Student: What is the starting design, and how does it sit on the target?

The target is gamma-glutamylaminecyclotransferase from Chelonioidea: MARVFVYGTLKKGQPNYQHMLNGTHGTAKFQGRGRTVEKYPLVITGKYNIPFLLNIPGTGHHVTGEIYSVDDQMLQFLDEFEGCPDMYQRTPVRLEVVEWEDKSSAPEERPAVNSIIECFVYSTTTYQPAWINLPYYDNYDSLGNHGLHYVLRESRD

The starting minibinder has 76 residues: QSNAERVARRLGLSPADEREMIRYLRRELREYRAALGMPPLPPDPGYEDDGRPLPPHLRAVIARNPDRFAAFQNQQ

In silico complex, binder last:
């Protein structure tokens, strides 16, 4: 099992969340919520209004998101879905735990709120330099007040 | 290795069919990155795009596995 931090369209209530629930991909289990220890630029860009976490720690915000435990099959699916390494890269990220809801682990193995854990995240170093000048977000919502609604893969030309 | 290789190598294809699938998926990936405004995909001499259409039996593999090819399906 591996821990994955999702900050974009894979979060609950976001356009691609269905893939986290699809058992044919493998198993993903929601564990809790966190925010990044380092600041990162989180931008929404491109023709389809895709959220990108830019792997440039030190600028932007402490980004909020969700923590999942995934089996090897689901991790392999997520690498494919996120187009690794050509679109995003899967790298370690340090998170401050905001909330922990998973009770399947022994109590001593459950991270305390405000503790620091390491998860995998899908971020990118392969971006246009101009993206650094886009607005930065601390929380992604496809229907947020930015008006940059995510274009579903099924509805693209 | 690219995502095109990652996806194709899990399909259980013959070596020749796998090579054809990788070549096709790299073309799709290149177009997708361009649509997103990302830098150009680095060239790979082993998988140059020669313009040939994907054979029908390999198109069928893609059609049977829409979620597996999701990173490539933003182009028609």
């Amino acid at each position: 099992m591996a821990r994955v931090f999702v900050y974009g369209t894979l979060k609950k209530g976001q356009p691609n969340y269905q893939h986290m629930l699809n058992g044919t991909h493998g198993t993903a289990k929601f564990q809790g919520r966190g925010r990044t220890v380092e600041k990162y630029p989180l931008v929404i860009t491109g023709k389809y209004n895709i959220p990108f976490l830019l792997n440039i720690p030190g600028t932007g915000h402490h980004v909020t998101g969700e923590i999942y435990s995934v089996d090897d099959q689901m991790l392999q699916f997520l690498d494919e879905f996120e187009g690794c390494p050509d679109m995003y890269q899967r790298t370690p990220v340090r998170l401050e735990v905001v909330e922990w809801e998973d009770k399947s682990s022994a109590p001593e193995e459950r991270p305390a709120v405000n503790s620091i854990i390491e998860c995998f995240v899908y971020s990118t170093t392969t971006y246009q330099p101009a993206w650094i000048n886009l607005p930065y977000y601390d929380n992604y919502d496809s229907l947020g007040n930015h008006g940059l609604h995510y274009v579903l893969r099924e509805s693209r030309d | 290795q690219s995502n095109a290789e990652r996806v194709a190598r899990r399909l259980g294809l013959s070596p020749a069919d796998e090579r054809e699938m990788i070549r096709y998926l790299r073309r799709e990936l290149r177009e997708y990155r361009a649509a997103l405004g990302m830098p150009p995909l680095p060239p790979d001499p082993g998988y140059e795009d020669d313009g040939r259409p994907l054979p029908p039996h390999l198109r069928a593999v893609i059609a049977r596995n829409p979620d597996r090819f999701a990173a490539f399906q933003n182009q028609q």

Tutor: Every structure and outcome here comes from computation, not from an assay. In binder helix 1, N3, R6, V7 and R10 gather around target E80. In helix 2, L29, Y32, R33 and L36 cover target M87. The following loop reaches target T126 and W131, and helix 4 rests against target H25 and F81. The template is the best design so far, and residues are the binder's unless I say target.

Student: What does D67S do?

Tutor: Predicted binding is about the same, so the template stays. Aspartate in helix 4 lies against target H25, while serine only grazes target H25 and F77. That contact seems to contribute little here.

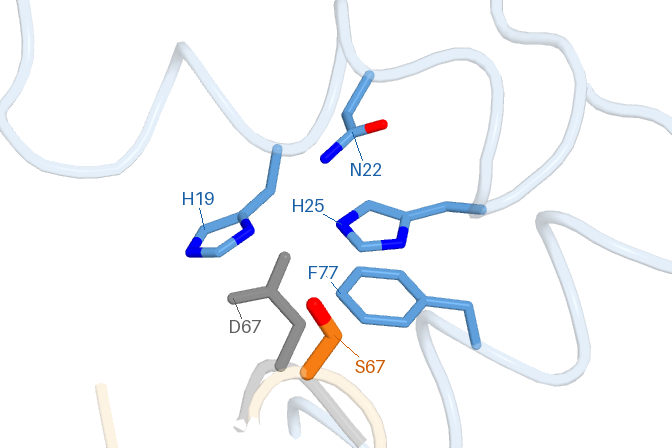
D67S near target H19, N22, H25 and F77, with the old side chain gray, the new one orange and target residues blue. Each close-up shows one of several predicted models, with close polar atoms joined by dashes; the discussion ignores those that don't recur across predictions.

Student: And L36R, in helix 2?

Tutor: It is predicted to bind far more weakly. Leucine nestles against target Y48, I50 and M87, a largely nonpolar patch that probably accommodates a charge poorly. The mutant cannot be placed reliably, so its contacts are unknown.

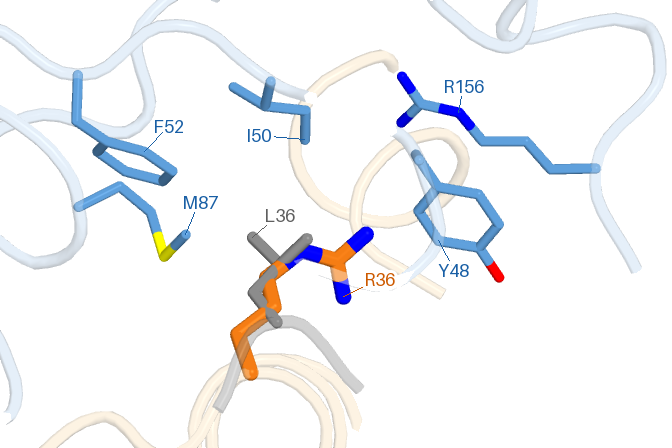
L36R with target Y48, I50, F52 and M87.

Student: What about N3R/A70S?

Tutor: Expect a much weaker binder, again without a trustworthy pose. N3 hydrogen-bonds to the backbone of target E80, and A70 sits against target F81 and R153. Arginine may be too bulky, or serine too polar beside the aromatic ring; the two effects cannot be separated.

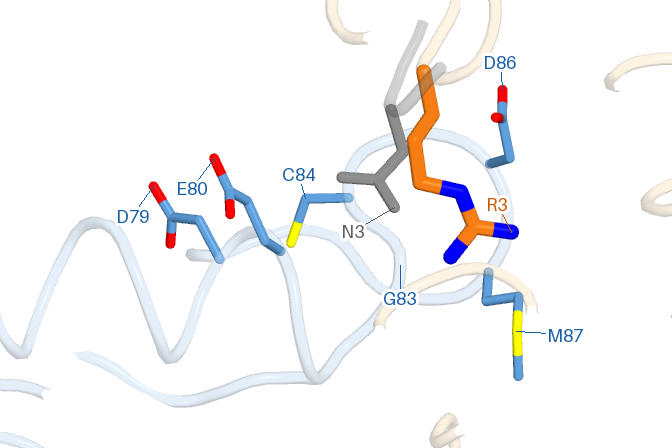
N3R beside target E80, G83, C84 and D86.

Student: How does R6K/P39L fare?

Tutor: This design is predicted to bind more weakly. Lysine loses arginine's hydrogen bond to the backbone of target C84, and N3 loses its bond to target E80. In the loop, leucine keeps proline's contacts with target T126 and Y127, adding a backbone hydrogen bond and reaching target Q128. The helix 1 losses may outweigh those gains.

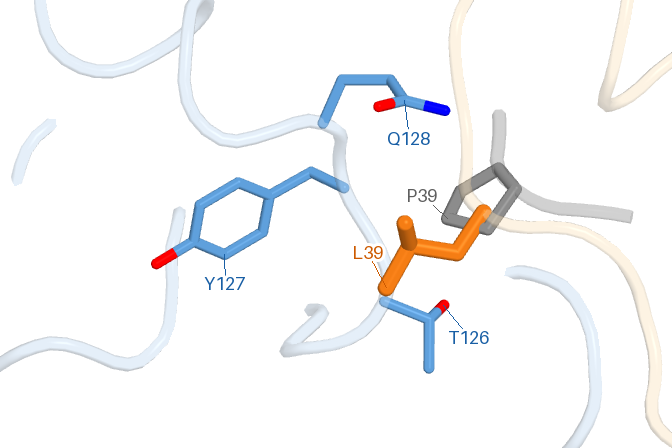
P39L alongside target T126, Y127 and Q128.

Student: What happens with R10M?

Tutor: The prediction is much weaker binding. Arginine forms a salt bridge with target E80 and a hydrogen bond with target Q76; uncharged methionine merely leans on the latter. R6 also slips off target E80. R68 gains a bridge to that glutamate, apparently a poor substitute.

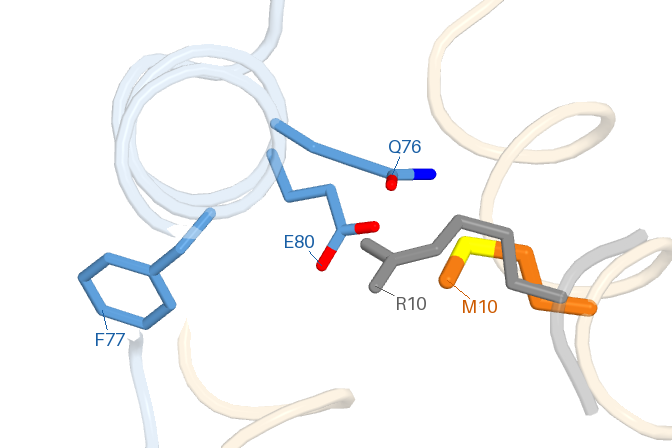
R10M with target Q76, F77 and E80.

Student: And V7I/L41F?

Tutor: That is expected to be a weaker binder. Position 7 still meets target E80, and loop position 41 still meets target D86. Extra nonpolar bulk may suit those acids poorly, but the contacts don't explain the decline.

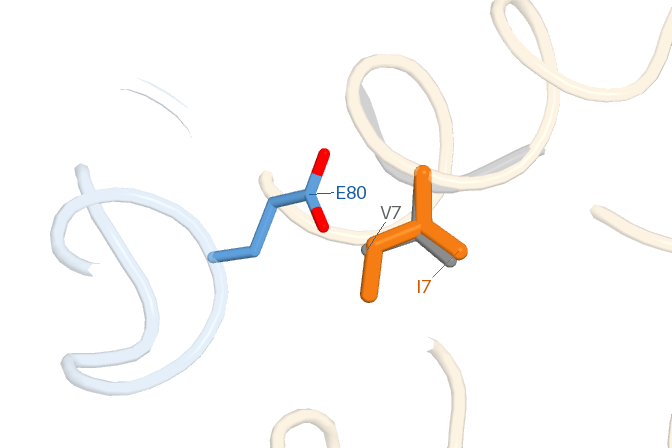
V7I next to target E80.

Student: What does A71Q change?

Tutor: Predicted binding is essentially unchanged, and the starting design remains the template. Alanine's contact with target F81 gives way to a hydrogen bond to the backbone of target E80, which also gains a salt bridge from R68. It looks like an even trade.

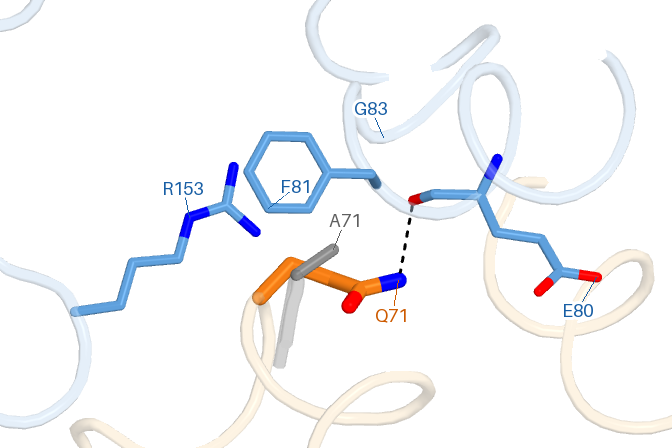
A71Q near target E80, F81, G83 and R153.

Student: How about N3V/Q76N?

Tutor: It is predicted to bind more tightly and becomes the template. Valine gives up a side-chain hydrogen bond but fits against target E80, G83 and D86, while S2 gains a hydrogen bond to target D86. At the binder's tail, position 76 loses a faint contact with target D157. That suggests valine's fit matters more, though neither mutation is isolated.

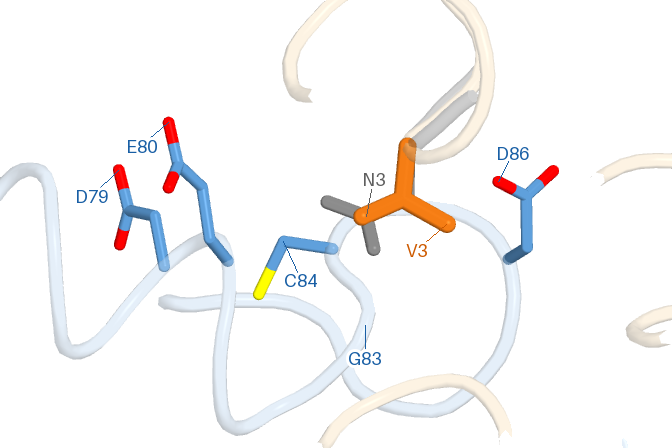
N3V among target E80, G83, C84 and D86.

Student: What comes of P39I/Q75Y?

Tutor: Weaker binding is predicted. Isoleucine makes the same loop contacts that leucine did, but M38 loses target T126. In the tail, glutamine brushes target R156, whereas tyrosine finds no lasting partner. Either mutation could be responsible.

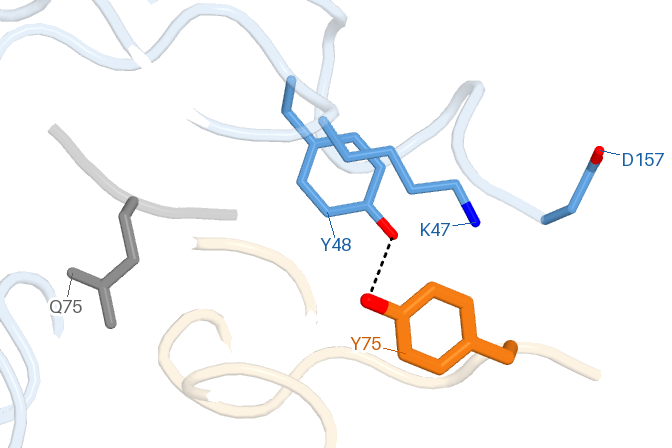
Q75Y near target K47, Y48 and D157, with the old binder overlaid on the new pose.

Student: And A35E/N76Q?

Tutor: This is expected to be a stronger binder, and both mutations carry forward. The restored glutamine now lies against target E82 and Y88, its backbone hydrogen-bonding to target T9. Position 35 only skims the target before and after, though glutamate brings negative charge near target K47 and R153. The L36 backbone also bonds to target Q128. Tail docking and charge attraction may both help.

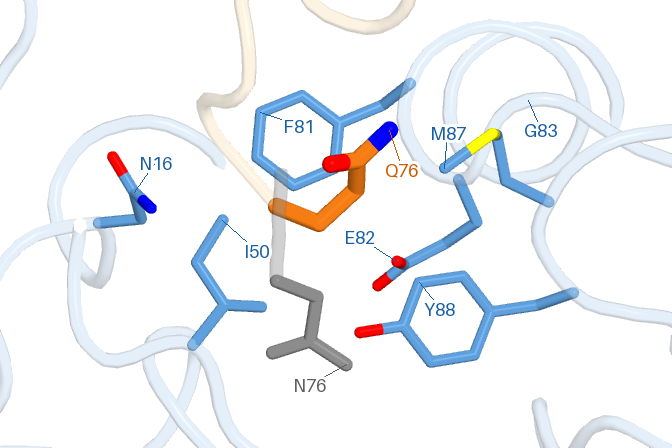
N76Q with target N16, F81, E82 and Y88.

Student: What about V3N/D67S?

Tutor: The pair is predicted to bind more weakly. Asparagine trades valine's close fit on target E80 and D86 for hydrogen bonds to the target backbone. Serine loses the hydrogen bond that D67 now makes to target H25. The earlier neutral D67S points toward valine's loss as the cause, but D67 has more to lose in this template.

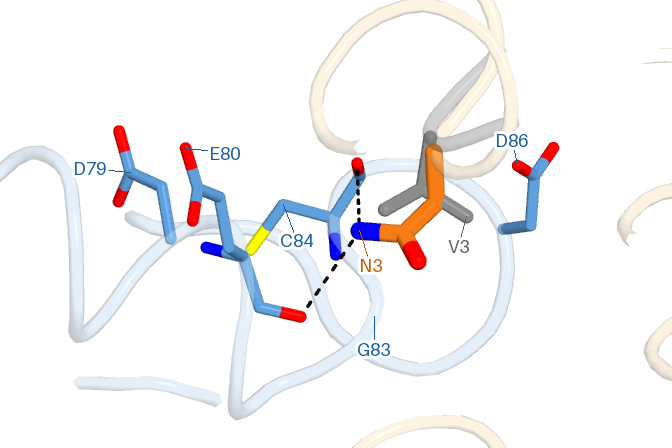
V3N beside target E80, G83, C84 and D86.

Student: How does E35N/L36Y do?

Tutor: It is expected to be a far weaker binder. Asparagine removes the charge near target K47 and has no stable contact. Tyrosine keeps the backbone bond to target Q128 and spreads over target T45, G46, I50, F52 and W131. More contact need not mean a better fit: the ring may be too large, or the lost charge may matter.

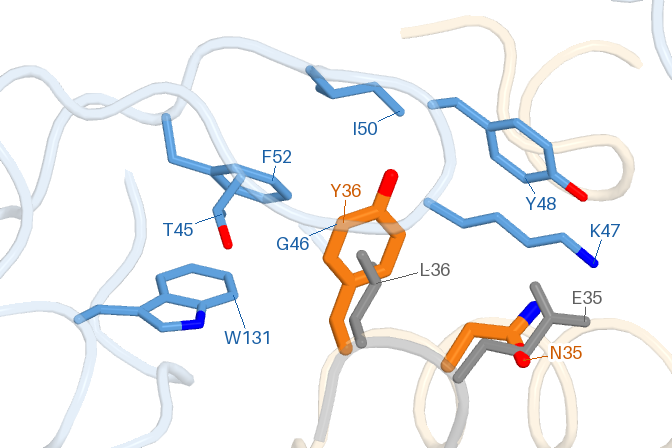
E35N/L36Y with target K47, Y48, I50, F52 and W131.

Student: And S2D/Y24K?

Tutor: Predicted binding weakens sharply, and the binder shifts position. Serine's hydrogen bond to target D86 is replaced by two negative charges close together, which probably repel. Position 24 has no consistent target contact either way, although lysine could affect the binder's own fold.

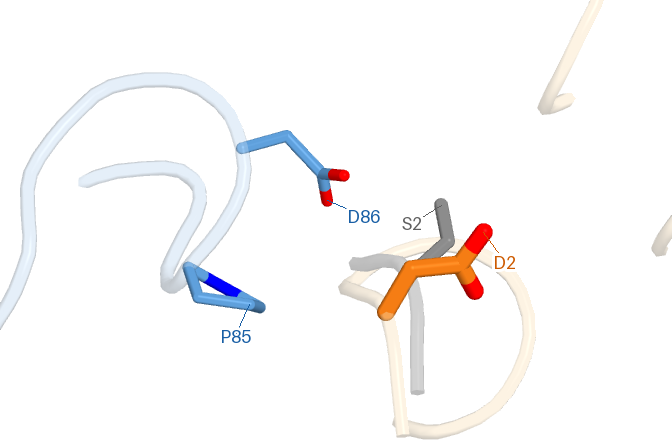
S2D next to target P85 and D86.

Student: What does R6L/G37T give?

Tutor: A much weaker binder is expected. Leucine cannot make arginine's hydrogen bond to the backbone of target C84, and it leaves target E80. Position 37 stays at the fringe of target Q128, but L36 loses its bond there, perhaps because threonine restricts a turn that glycine permits. Both could contribute.

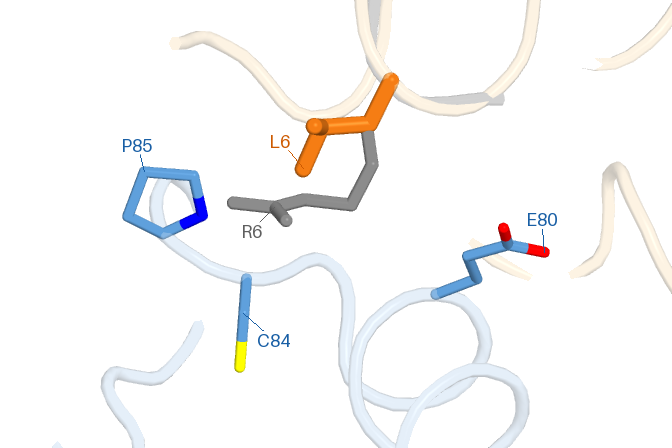
R6L near target E80, C84 and P85.

Student: What about N74G?

Tutor: It is predicted to bind more tightly, making it the new template. Asparagine rests on target Y48 and R153; glycine instead hydrogen-bonds through its backbone to target R156. E35 gains a salt bridge to target K47, L36 reaches target W131, and binder Q76 meets target F81. Glycine's flexibility plausibly lets the tail settle better.

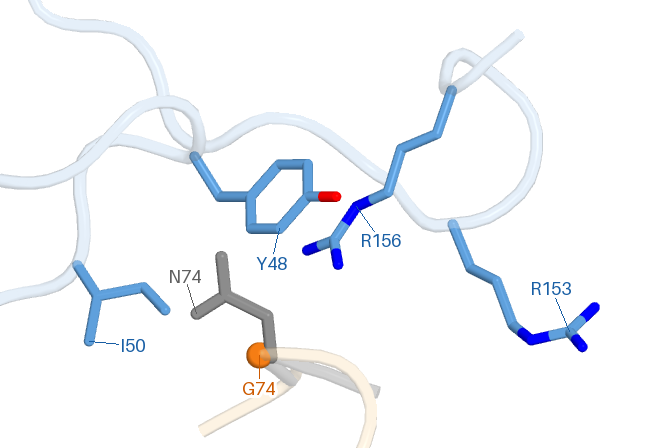
N74G with target Y48, I50, R153 and R156.

Student: And A4H/R10H?

Tutor: That design is predicted to bind far more weakly. Histidine at 10, shorter and mostly neutral, hydrogen-bonds to target Q76 but loses the salt bridge to target E80, which V3 and R6 also leave. Position 4 loses only a glancing contact with target D86. Given R10M, the missing arginine is the likelier cause.

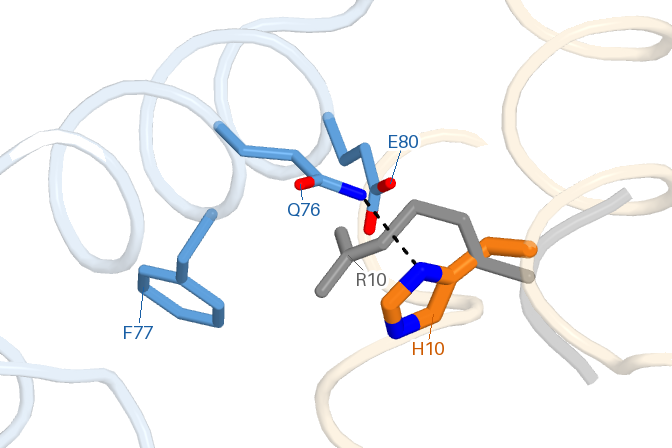
R10H beside target Q76, F77 and E80.

Student: Which design is best overall?

Tutor: The one carrying N3V/A35E/N74G, with position 76 back at glutamine. It is predicted to bind far more tightly than the start, with a confidently modelled interface.

Its sequence is: QSVAERVARRLGLSPADEREMIRYLRRELREYRAELGMPPLPPDPGYEDDGRPLPPHLRAVIARNPDRFAAFQGQQ

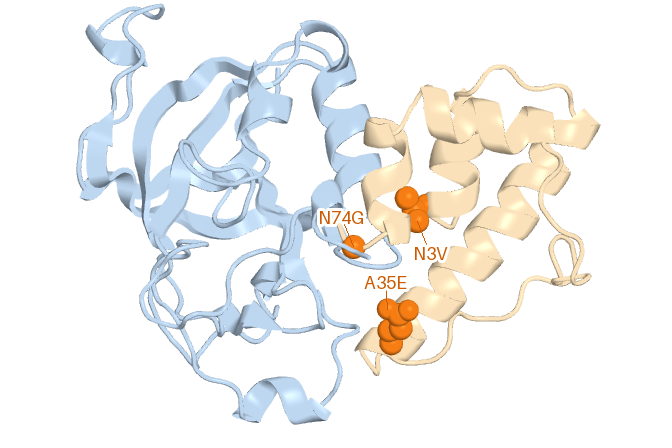
The final complex, with the target pale blue, the binder pale orange and N3V/A35E/N74G as orange spheres.

Student: So what does this target want from a binder?

Tutor: Against the acidic target patch of D79, E80 and D86, the predictions favor arginine at 10. From paired mutations, they more tentatively favor arginine at 6, compact valines at 3 and 7, and serine at 2. Around target M87 and W131, the best design keeps nonpolar or aromatic L29, Y32, L36 and M38, with E35 facing target K47. In the tail, glycine is favored at 74, allowing backbone hydrogen bonds while binder Q76 lies on target F81 and Y88.

The predictions argue most directly against removing the charge at 10 or putting arginine at 36. With less certainty, they discourage an acid at 2, arginine at 3, tyrosine at 36, and replacing G37 or P39.